Designing a Minibinder for SepF

A glutamate on a helix, just after a valine, a cysteine and a leucine, marks this site on the cell division protein SepF from unclassified Candidatus Altiarchaeales. The binder is a 94-residue minibinder. All structures and outcomes here come from computation, with nothing measured by experiment.

Target (possibly one domain of the protein): MGVLDIFSGGKPGREEEIDINEFLEGISHVDEDTAKAWVEVMKLERAEDVDSITSKLEANNIVVIDISPMLKNKEGIKKSVMELKKVCLEIDGDIGRVSSHQIIAVPEGMRVRKS

Starting design: SEALLKKPLDKDAGFKLVDRLEKDLKKAGIDPKNVPLIIKALKKVVKTAKTNLDFYKGLFRTTRQIMKGVPYAKQMAASDLVDKNFEEFLAAQQ

This is the structural model for those sequences.
Amino acid sequence: MGVLDIFSGGKPGREEEIDINEFLEGISHVDEDTAKAWVEVMKLERAEDVDSITSKLEANNIVVIDISPMLKNKEGIKKSVMELKKVCLEIDGDIGRVSSHQIIAVPEGMRVRKS
Amino acid sequence: SEALLKKPLDKDAGFKLVDRLEKDLKKAGIDPKNVPLIIKALKKVVKTAKTNLDFYKGLFRTTRQIMKGVPYAKQMAASDLVDKNFEEFLAAQQ
Repeated sequence: MGVLDIFSGGKPGREEEIDINEFLEGISHVDEDTAKAWVEVMKLERAEDVDSITSKLEANNIVVIDISPMLKNKEGIKKSVMELKKVCLEIDGDIGRVSSHQIIAVPEGMRVRKS
Repeated sequence: SEALLKKPLDKDAGFKLVDRLEKDLKKAGIDPKNVPLIIKALKKVVKTAKTNLDFYKGLFRTTRQIMKGVPYAKQMAASDLVDKNFEEFLAAQQ
């Protein structure tokens, strides 16, 4: 069991897995000085982070939000997401789920779509 | 329902909401300096909003903007009071 896990970790199955972080660091994506807008990647660690997220949305940025730091505080998550939904409604943006622990909020003129 | 949100704003009901919200904000301990600013701005929202949805957006945006920089617990208390009063406002129209 533990021995098989060790060997599996070093076998071709792991070598076939892409190390996304290392791969992405090897590719230059954009000159930050020329960005017209940002896709901000943020964590929801406490309720007050809603203010920081809102400020990014008001600056016309997309925000991808990792809610995993607050998973043990389900009422806090519910309240924070509801507040973000109200912000998105007010600015005519949108909010949606990206994965089990990630949500995306988009500014005015954008919508979240799932194919 | 969604149909209520699209209806034109009843301005008399809107002003009554603002009056109730003022009392609630005072009871909640919102800084006496901020309450008059919120109420003054919300009366303008009543005068200019076309639909109930526009009214809600104005209530939410105005209160949030004036409450910037205030401790977050107070910001949320004000936001909750806006939601409570707006839900009662819609329920009264059914």

That glutamate is the target's E90. The binder faces it and the surrounding helical surface with helices 4 and 5. Each candidate is compared with the incumbent, the best design so far, and every change is made in the binder.

1. Q: M76K replaces a helix 5 methionine that rests against target K79 and E83. Which direction does predicted binding move? A: Sharply downward, and no reliable binding arrangement emerges. In this setting, a new positive charge near target K79 may cost more than it gains from E83.

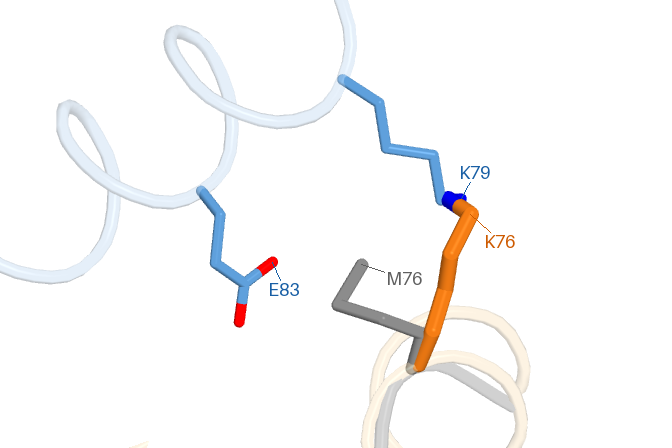
M76K laid onto the incumbent's pose near target K79 and E83, with the old side chain gray, the new one orange and target residues blue. Throughout, dashed lines are the polar contacts of just the one model drawn; the discussion ignores those that don't recur across predictions.

2. Q: In the binder, R64 on helix 4 forms salt bridges with target E58 and E90, while on helix 5, Q75 grazes target D51 and D80 pairs with target K79. How does R64M/Q75A/D80E change predicted affinity? A: It lowers it greatly, leaving the placement uncertain. Methionine cannot form arginine's salt bridges, a plausible cause, though the other changes may contribute.

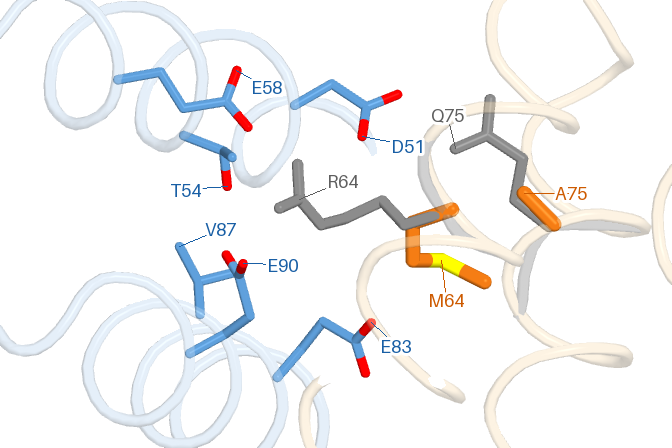
R64M and Q75A overlaid on the incumbent's pose, with target D51, E58 and E90.

3. Q: Is it true that R64V alone, replacing the arginine between target E58 and E90, would leave predicted binding unaffected? A: No, it would drop steeply, with no dependable pose. Valine is short and uncharged, so the glutamates presumably lose a partner that holds the interface together.

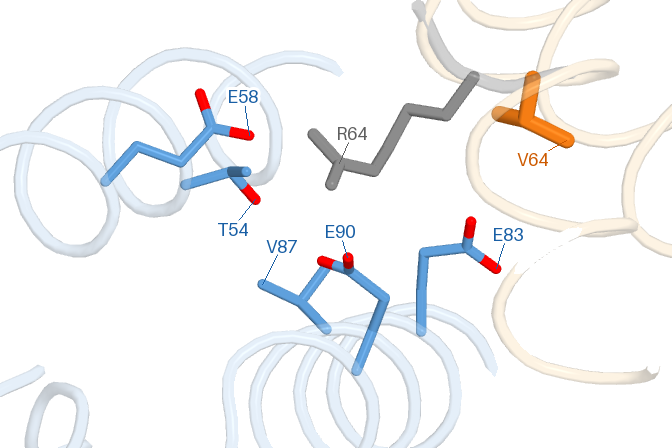
R64V superimposed on the incumbent's pose near target E58, V87 and E90.

4. Q: Binder F60, on helix 4, lies against target E83, K86, V87 and E90. Binder Y72, on helix 5, covers target A47, E48 and D51 and hydrogen-bonds to the A47 backbone, while Q75 brushes D51. Where does F60R/Y72P/Q75L take predicted binding? A: Far downward, and the complex is poorly defined. Proline removes the aromatic ring and may disturb the helix, but these changes cannot be judged separately.

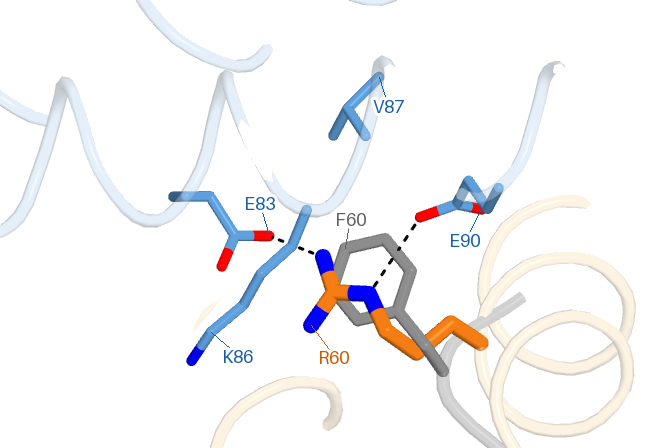
F60R with target E83, K86, V87 and E90.

5. Q: Y56F/Y72L alters the helix 4 tyrosine on target L89 and the helix 5 tyrosine over target A47, E48 and D51. How does modelled affinity respond? A: It falls a long way, without a trustworthy pose. Phenylalanine sheds only a hydroxyl, whereas leucine gives up the whole ring, so Y72L is the likelier, though unproven, cause.

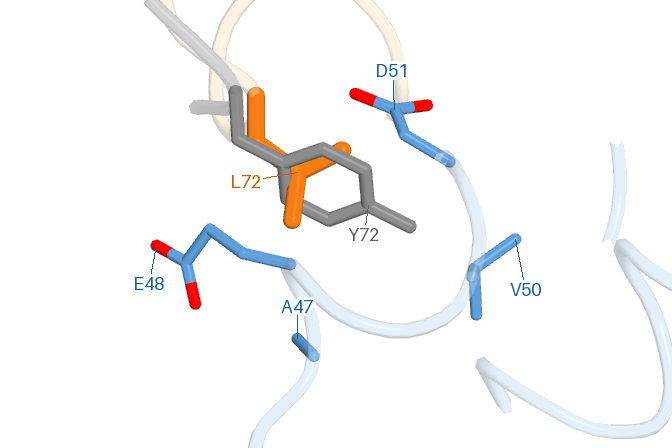
Y72L with target A47, E48, V50 and D51.

6. Q: Binder K57 lies along target L89 and E90 from helix 4. Would K57I leave predicted binding as it is? A: No, it would drop sharply, and the binder's position becomes uncertain. Isoleucine might seem a match for leucine, but lysine's reach and positive tip probably suit this acidic neighborhood better.

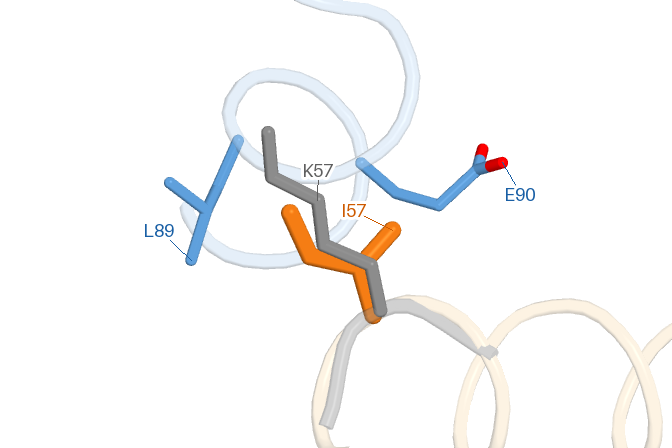
K57I set onto the incumbent's pose beside target L89 and E90.

7. Q: Binder Q75 makes only glancing contact with target D51. Which direction does predicted binding move with Q75K? A: Upward. The lysine forms a salt bridge with D51, which likely explains the gain: a neutral side chain gives way to one that complements the aspartate. This candidate becomes the incumbent.

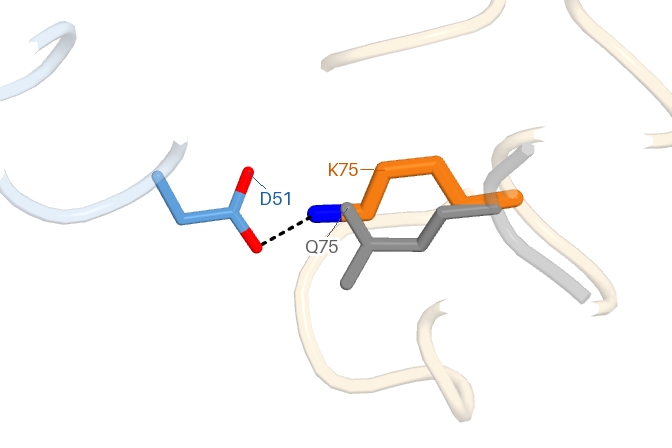
Q75K with target D51.

8. Q: Binder F60 sits on the target patch from E83 to E90, its neighbor R61 forms a salt bridge with E90, and M76 leans on E83. How does F60R/R61Y/M76K change predicted affinity? A: It raises it greatly, and all three changes carry forward. Binder R60 bridges target E83 and E90, despite lying against the like-charged K86. Binder Y61 meets target I91, and K76 rests on E83. Elsewhere, binder Q65 gains a hydrogen bond to target E58, and Y72 reaches V50 but loses its bond to A47. Binder S79 loses its bond to target K86, and D80 nears the like-charged E83. The new salt bridges may drive the gain, though no change is isolated. M76K fares badly alone and F60R appears in a losing combination, so context seems to matter.

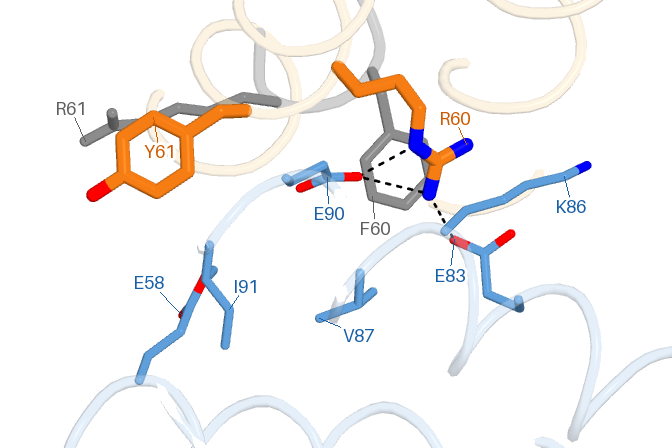
F60R and R61Y with target E83, K86, E90 and I91.

9. Q: On helix 4, binder L53 now just brushes target L89, while R64 bridges E58 and E90 and also contacts V87. Is it true that L53T/R64P would leave predicted binding unaffected? A: No, it would fall heavily, with no clear docking arrangement. Proline removes the charge and probably distorts the helix, although L53T may add to the damage.

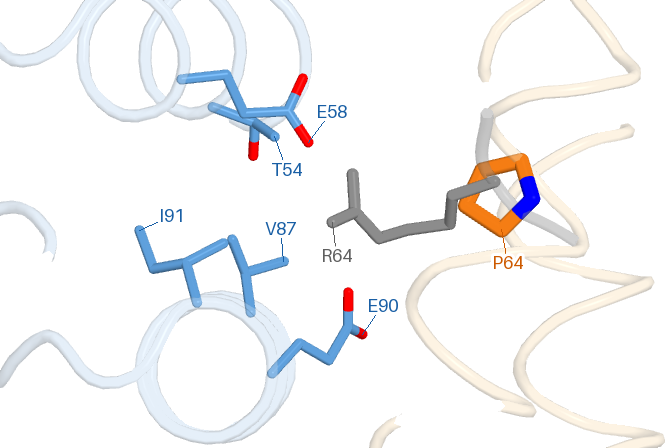
R64P laid onto the incumbent's pose near target E58, V87 and E90.

10. Q: R64Y/K68L replaces the arginine bridging target E58 and E90, along with a loop lysine at the fringe of E58. Which way does predicted binding go? A: Steeply downward, and the pose is unreliable. Tyrosine offers size but no positive charge, and with the lysine also gone, E58 is probably left poorly complemented.

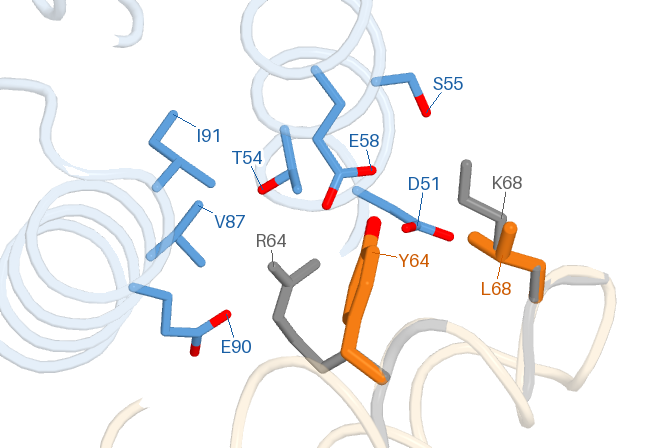
R64Y and K68L overlaid on the incumbent's pose, with target E58, V87 and E90.

11. Q: Binder K40, on helix 3, has no lasting contact with the target, and S79, on helix 5, only skims target E83. What does K40A/S79L do to predicted affinity? A: It raises it, and both changes join the incumbent. Binder A40 stays clear, L79 still only skims E83, and D83 stops packing against target K86. The contacts do not explain the gain. Alanine and leucine both favor helices, so a steadier fold is one possibility.

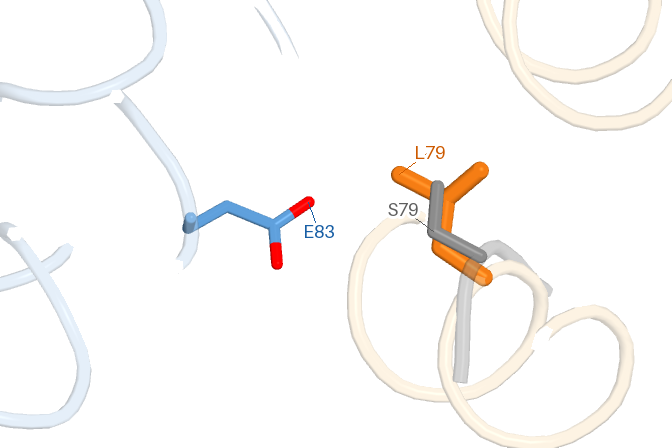
S79L with target E83.

12. Q: Binder R64 pairs with target E58 and E90, and K76 rests on target E83. Would R64H/K76G leave modelled binding unaffected? A: No, it would drop greatly. The histidine keeps only a hydrogen bond to E90, and the glycine loses contact. Binder K68 now pairs with target E58, and D80 with target K79, but these links apparently cannot compensate. Glycine may also loosen helix 5.

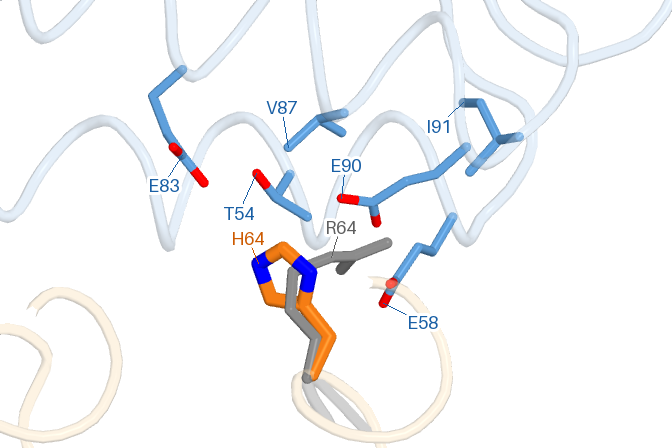
R64H with target E58, V87 and E90.

13. Q: Binder K57 lies along target L89 and E90 and by now forms a salt bridge with D92, in a target loop. Which direction does predicted binding move with K57E? A: Far downward. The glutamate retains only the L89 contact. Reversing the charge removes the salt bridge and probably brings repulsion from E90 and D92.

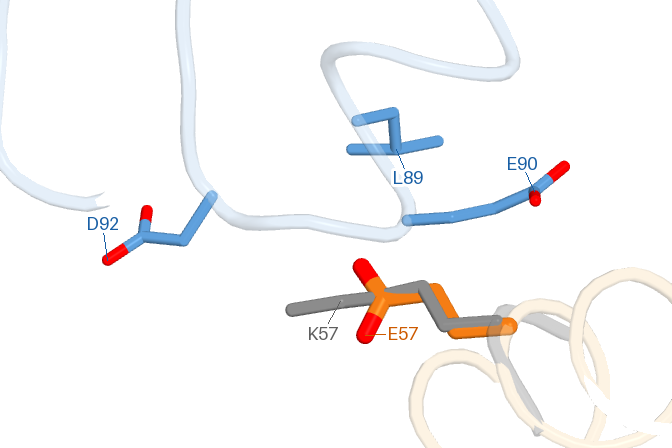
K57E with target L89, E90 and D92.

14. Q: Binder K57 pairs with target D92, Y72 covers target A47, E48, V50 and D51, and A91, on helix 5, makes no regular contact. How does K57R/Y72P/A91I change predicted affinity? A: It lowers it greatly. The arginine keeps the D92 salt bridge and hydrogen-bonds to the target's L89 backbone, while I91 stays out of contact. The proline loses the tyrosine's whole patch, which seems the likeliest cause. Binder Y61 gains contact with target E90, but R64 slips off V87 and K76 off E83.

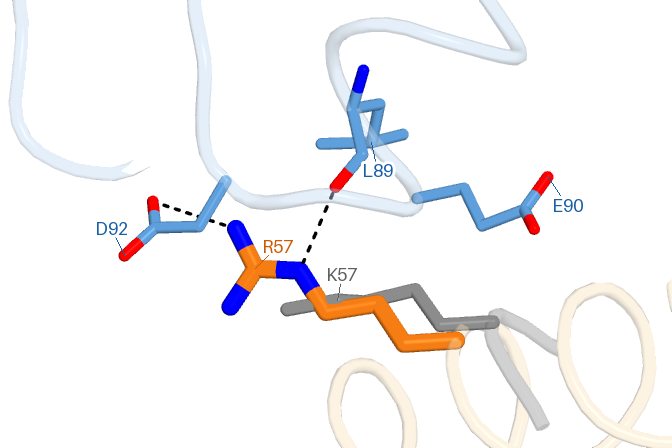
K57R with target L89, E90 and D92.

15. Q: Binder K57 meets target L89, E90 and D92, and L79 grazes target E83. The binder's D83, on helix 5, sits near that same glutamate and pairs with target K86. Is predicted binding indifferent to K57R/L79M/D83L? A: No, it drops steeply, and no convincing pose remains. Losing the salt bridge to K86 may outweigh any relief from repulsion by E83, though the other changes could share the cost.

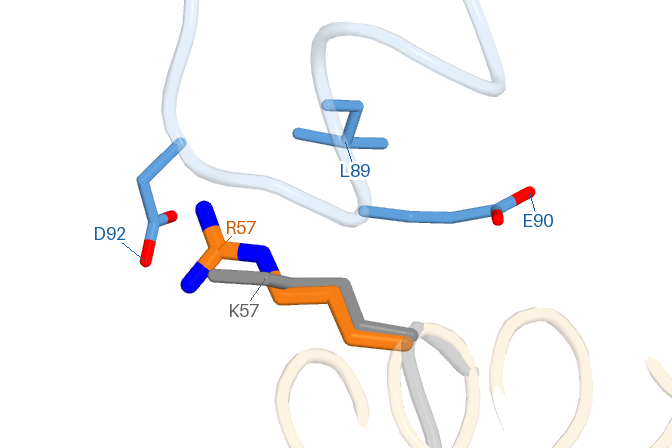
K57R superimposed on the incumbent's pose beside target L89, E90 and D92.

16. Q: Binder K68 lightly touches target E58, and K75 forms a salt bridge with target D51. Where does predicted binding go with K68A/K75S? A: Sharply downward. Neither short replacement keeps a steady hold on the target. The earlier gain from Q75K alone suggests that the D51 bridge accounts for at least part of this loss.

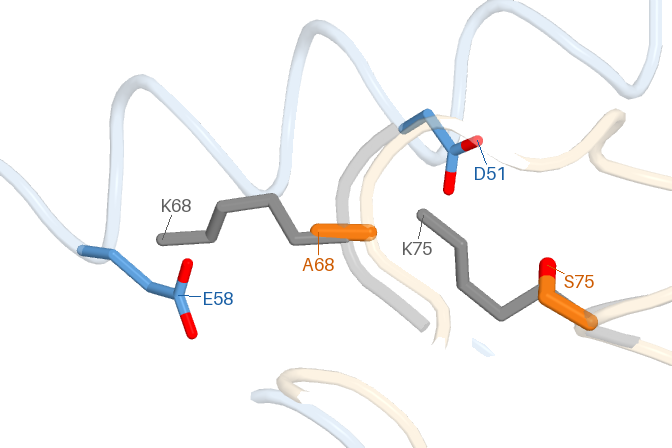
K75S and K68A with target D51 and E58.

17. Q: Binder Y56 rests on target L89, while Y61 now only brushes target E58 and E90. How does Y56M/Y61S change predicted affinity? A: It lowers it. The methionine still contacts L89 and the serine grazes E90, but binder Q65 loses its hydrogen bond to E58. The rings may supply packing or support for neighbors that the replacements cannot match.

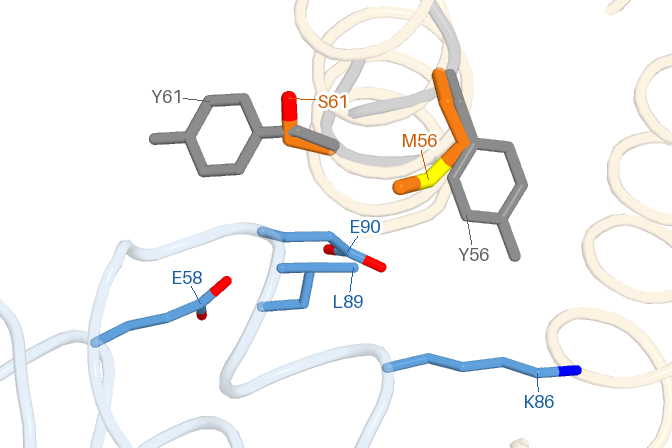
Y56M and Y61S with target E58, L89 and E90.

18. Q: Binder R60 bridges target E83 and E90, R64 bridges E58 and E90, and Y72 covers the patch from A47 to D51. Is it true that R60Y/R64E/Y72R would leave predicted binding unaffected? A: No, it would fall drastically, with no credible pose. Removing both arginines and placing a glutamate among the target's acids probably spoils the charge match, and losing the ring at binder position 72 may compound this.

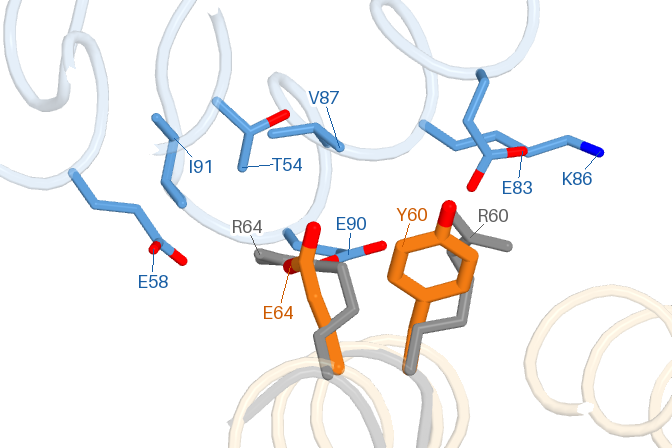
R60Y and R64E laid onto the incumbent's pose near target E58, E83 and E90.

The best design overall is candidate 11, which carries K40A/F60R/R61Y/Q75K/M76K/S79L. Its predicted binding is far better than that of the starting design, and its interface is modelled with confidence.

Final design: SEALLKKPLDKDAGFKLVDRLEKDLKKAGIDPKNVPLIIAALKKVVKTAKTNLDFYKGLRYTTRQIMKGVPYAKKKAALDLVDKNFEEFLAAQQ

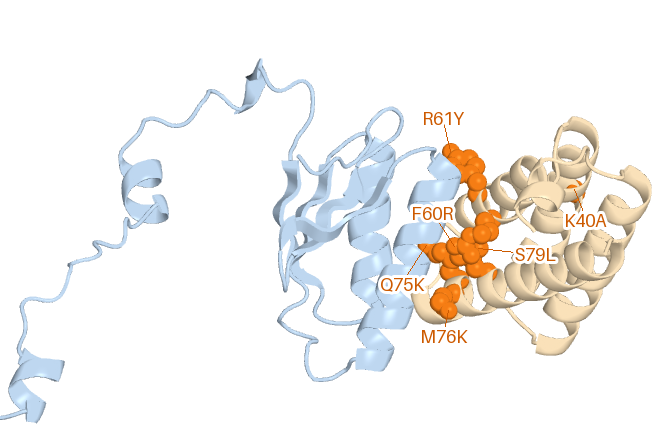
The whole final complex, with the target pale blue, the binder pale orange and side chains that differ from the start as orange spheres.

The predictions favor long, positively charged side chains facing this target's acids. On binder helix 4, that means lysine at 57 for target D92, arginine at 60 for E83 and E90, and arginine at 64 for E58 and E90. On helix 5, it means lysine at 75 for target D51. Single changes support the choices at 57, 64 and 75, while the evidence for R60 comes from a combination.

Less certainly, the predictions favor binder tyrosines at 72, over the target's A47 to D51 patch, at 56, against L89, and at 61, where the contact is light. Binder Q65 supplies a hydrogen bond to target E58, and an aspartate at binder position 83 complements target K86.

They disfavor neutral or acidic replacements at binder positions 57 and 64, proline in the contacting helices, and trimming the lysines that face the target down to small residues. Positive charge needs the right neighbors, however: lysine at binder position 76 lowers predicted binding when added alone to the starting design, and belongs in the final one alongside R60, Y61 and K75.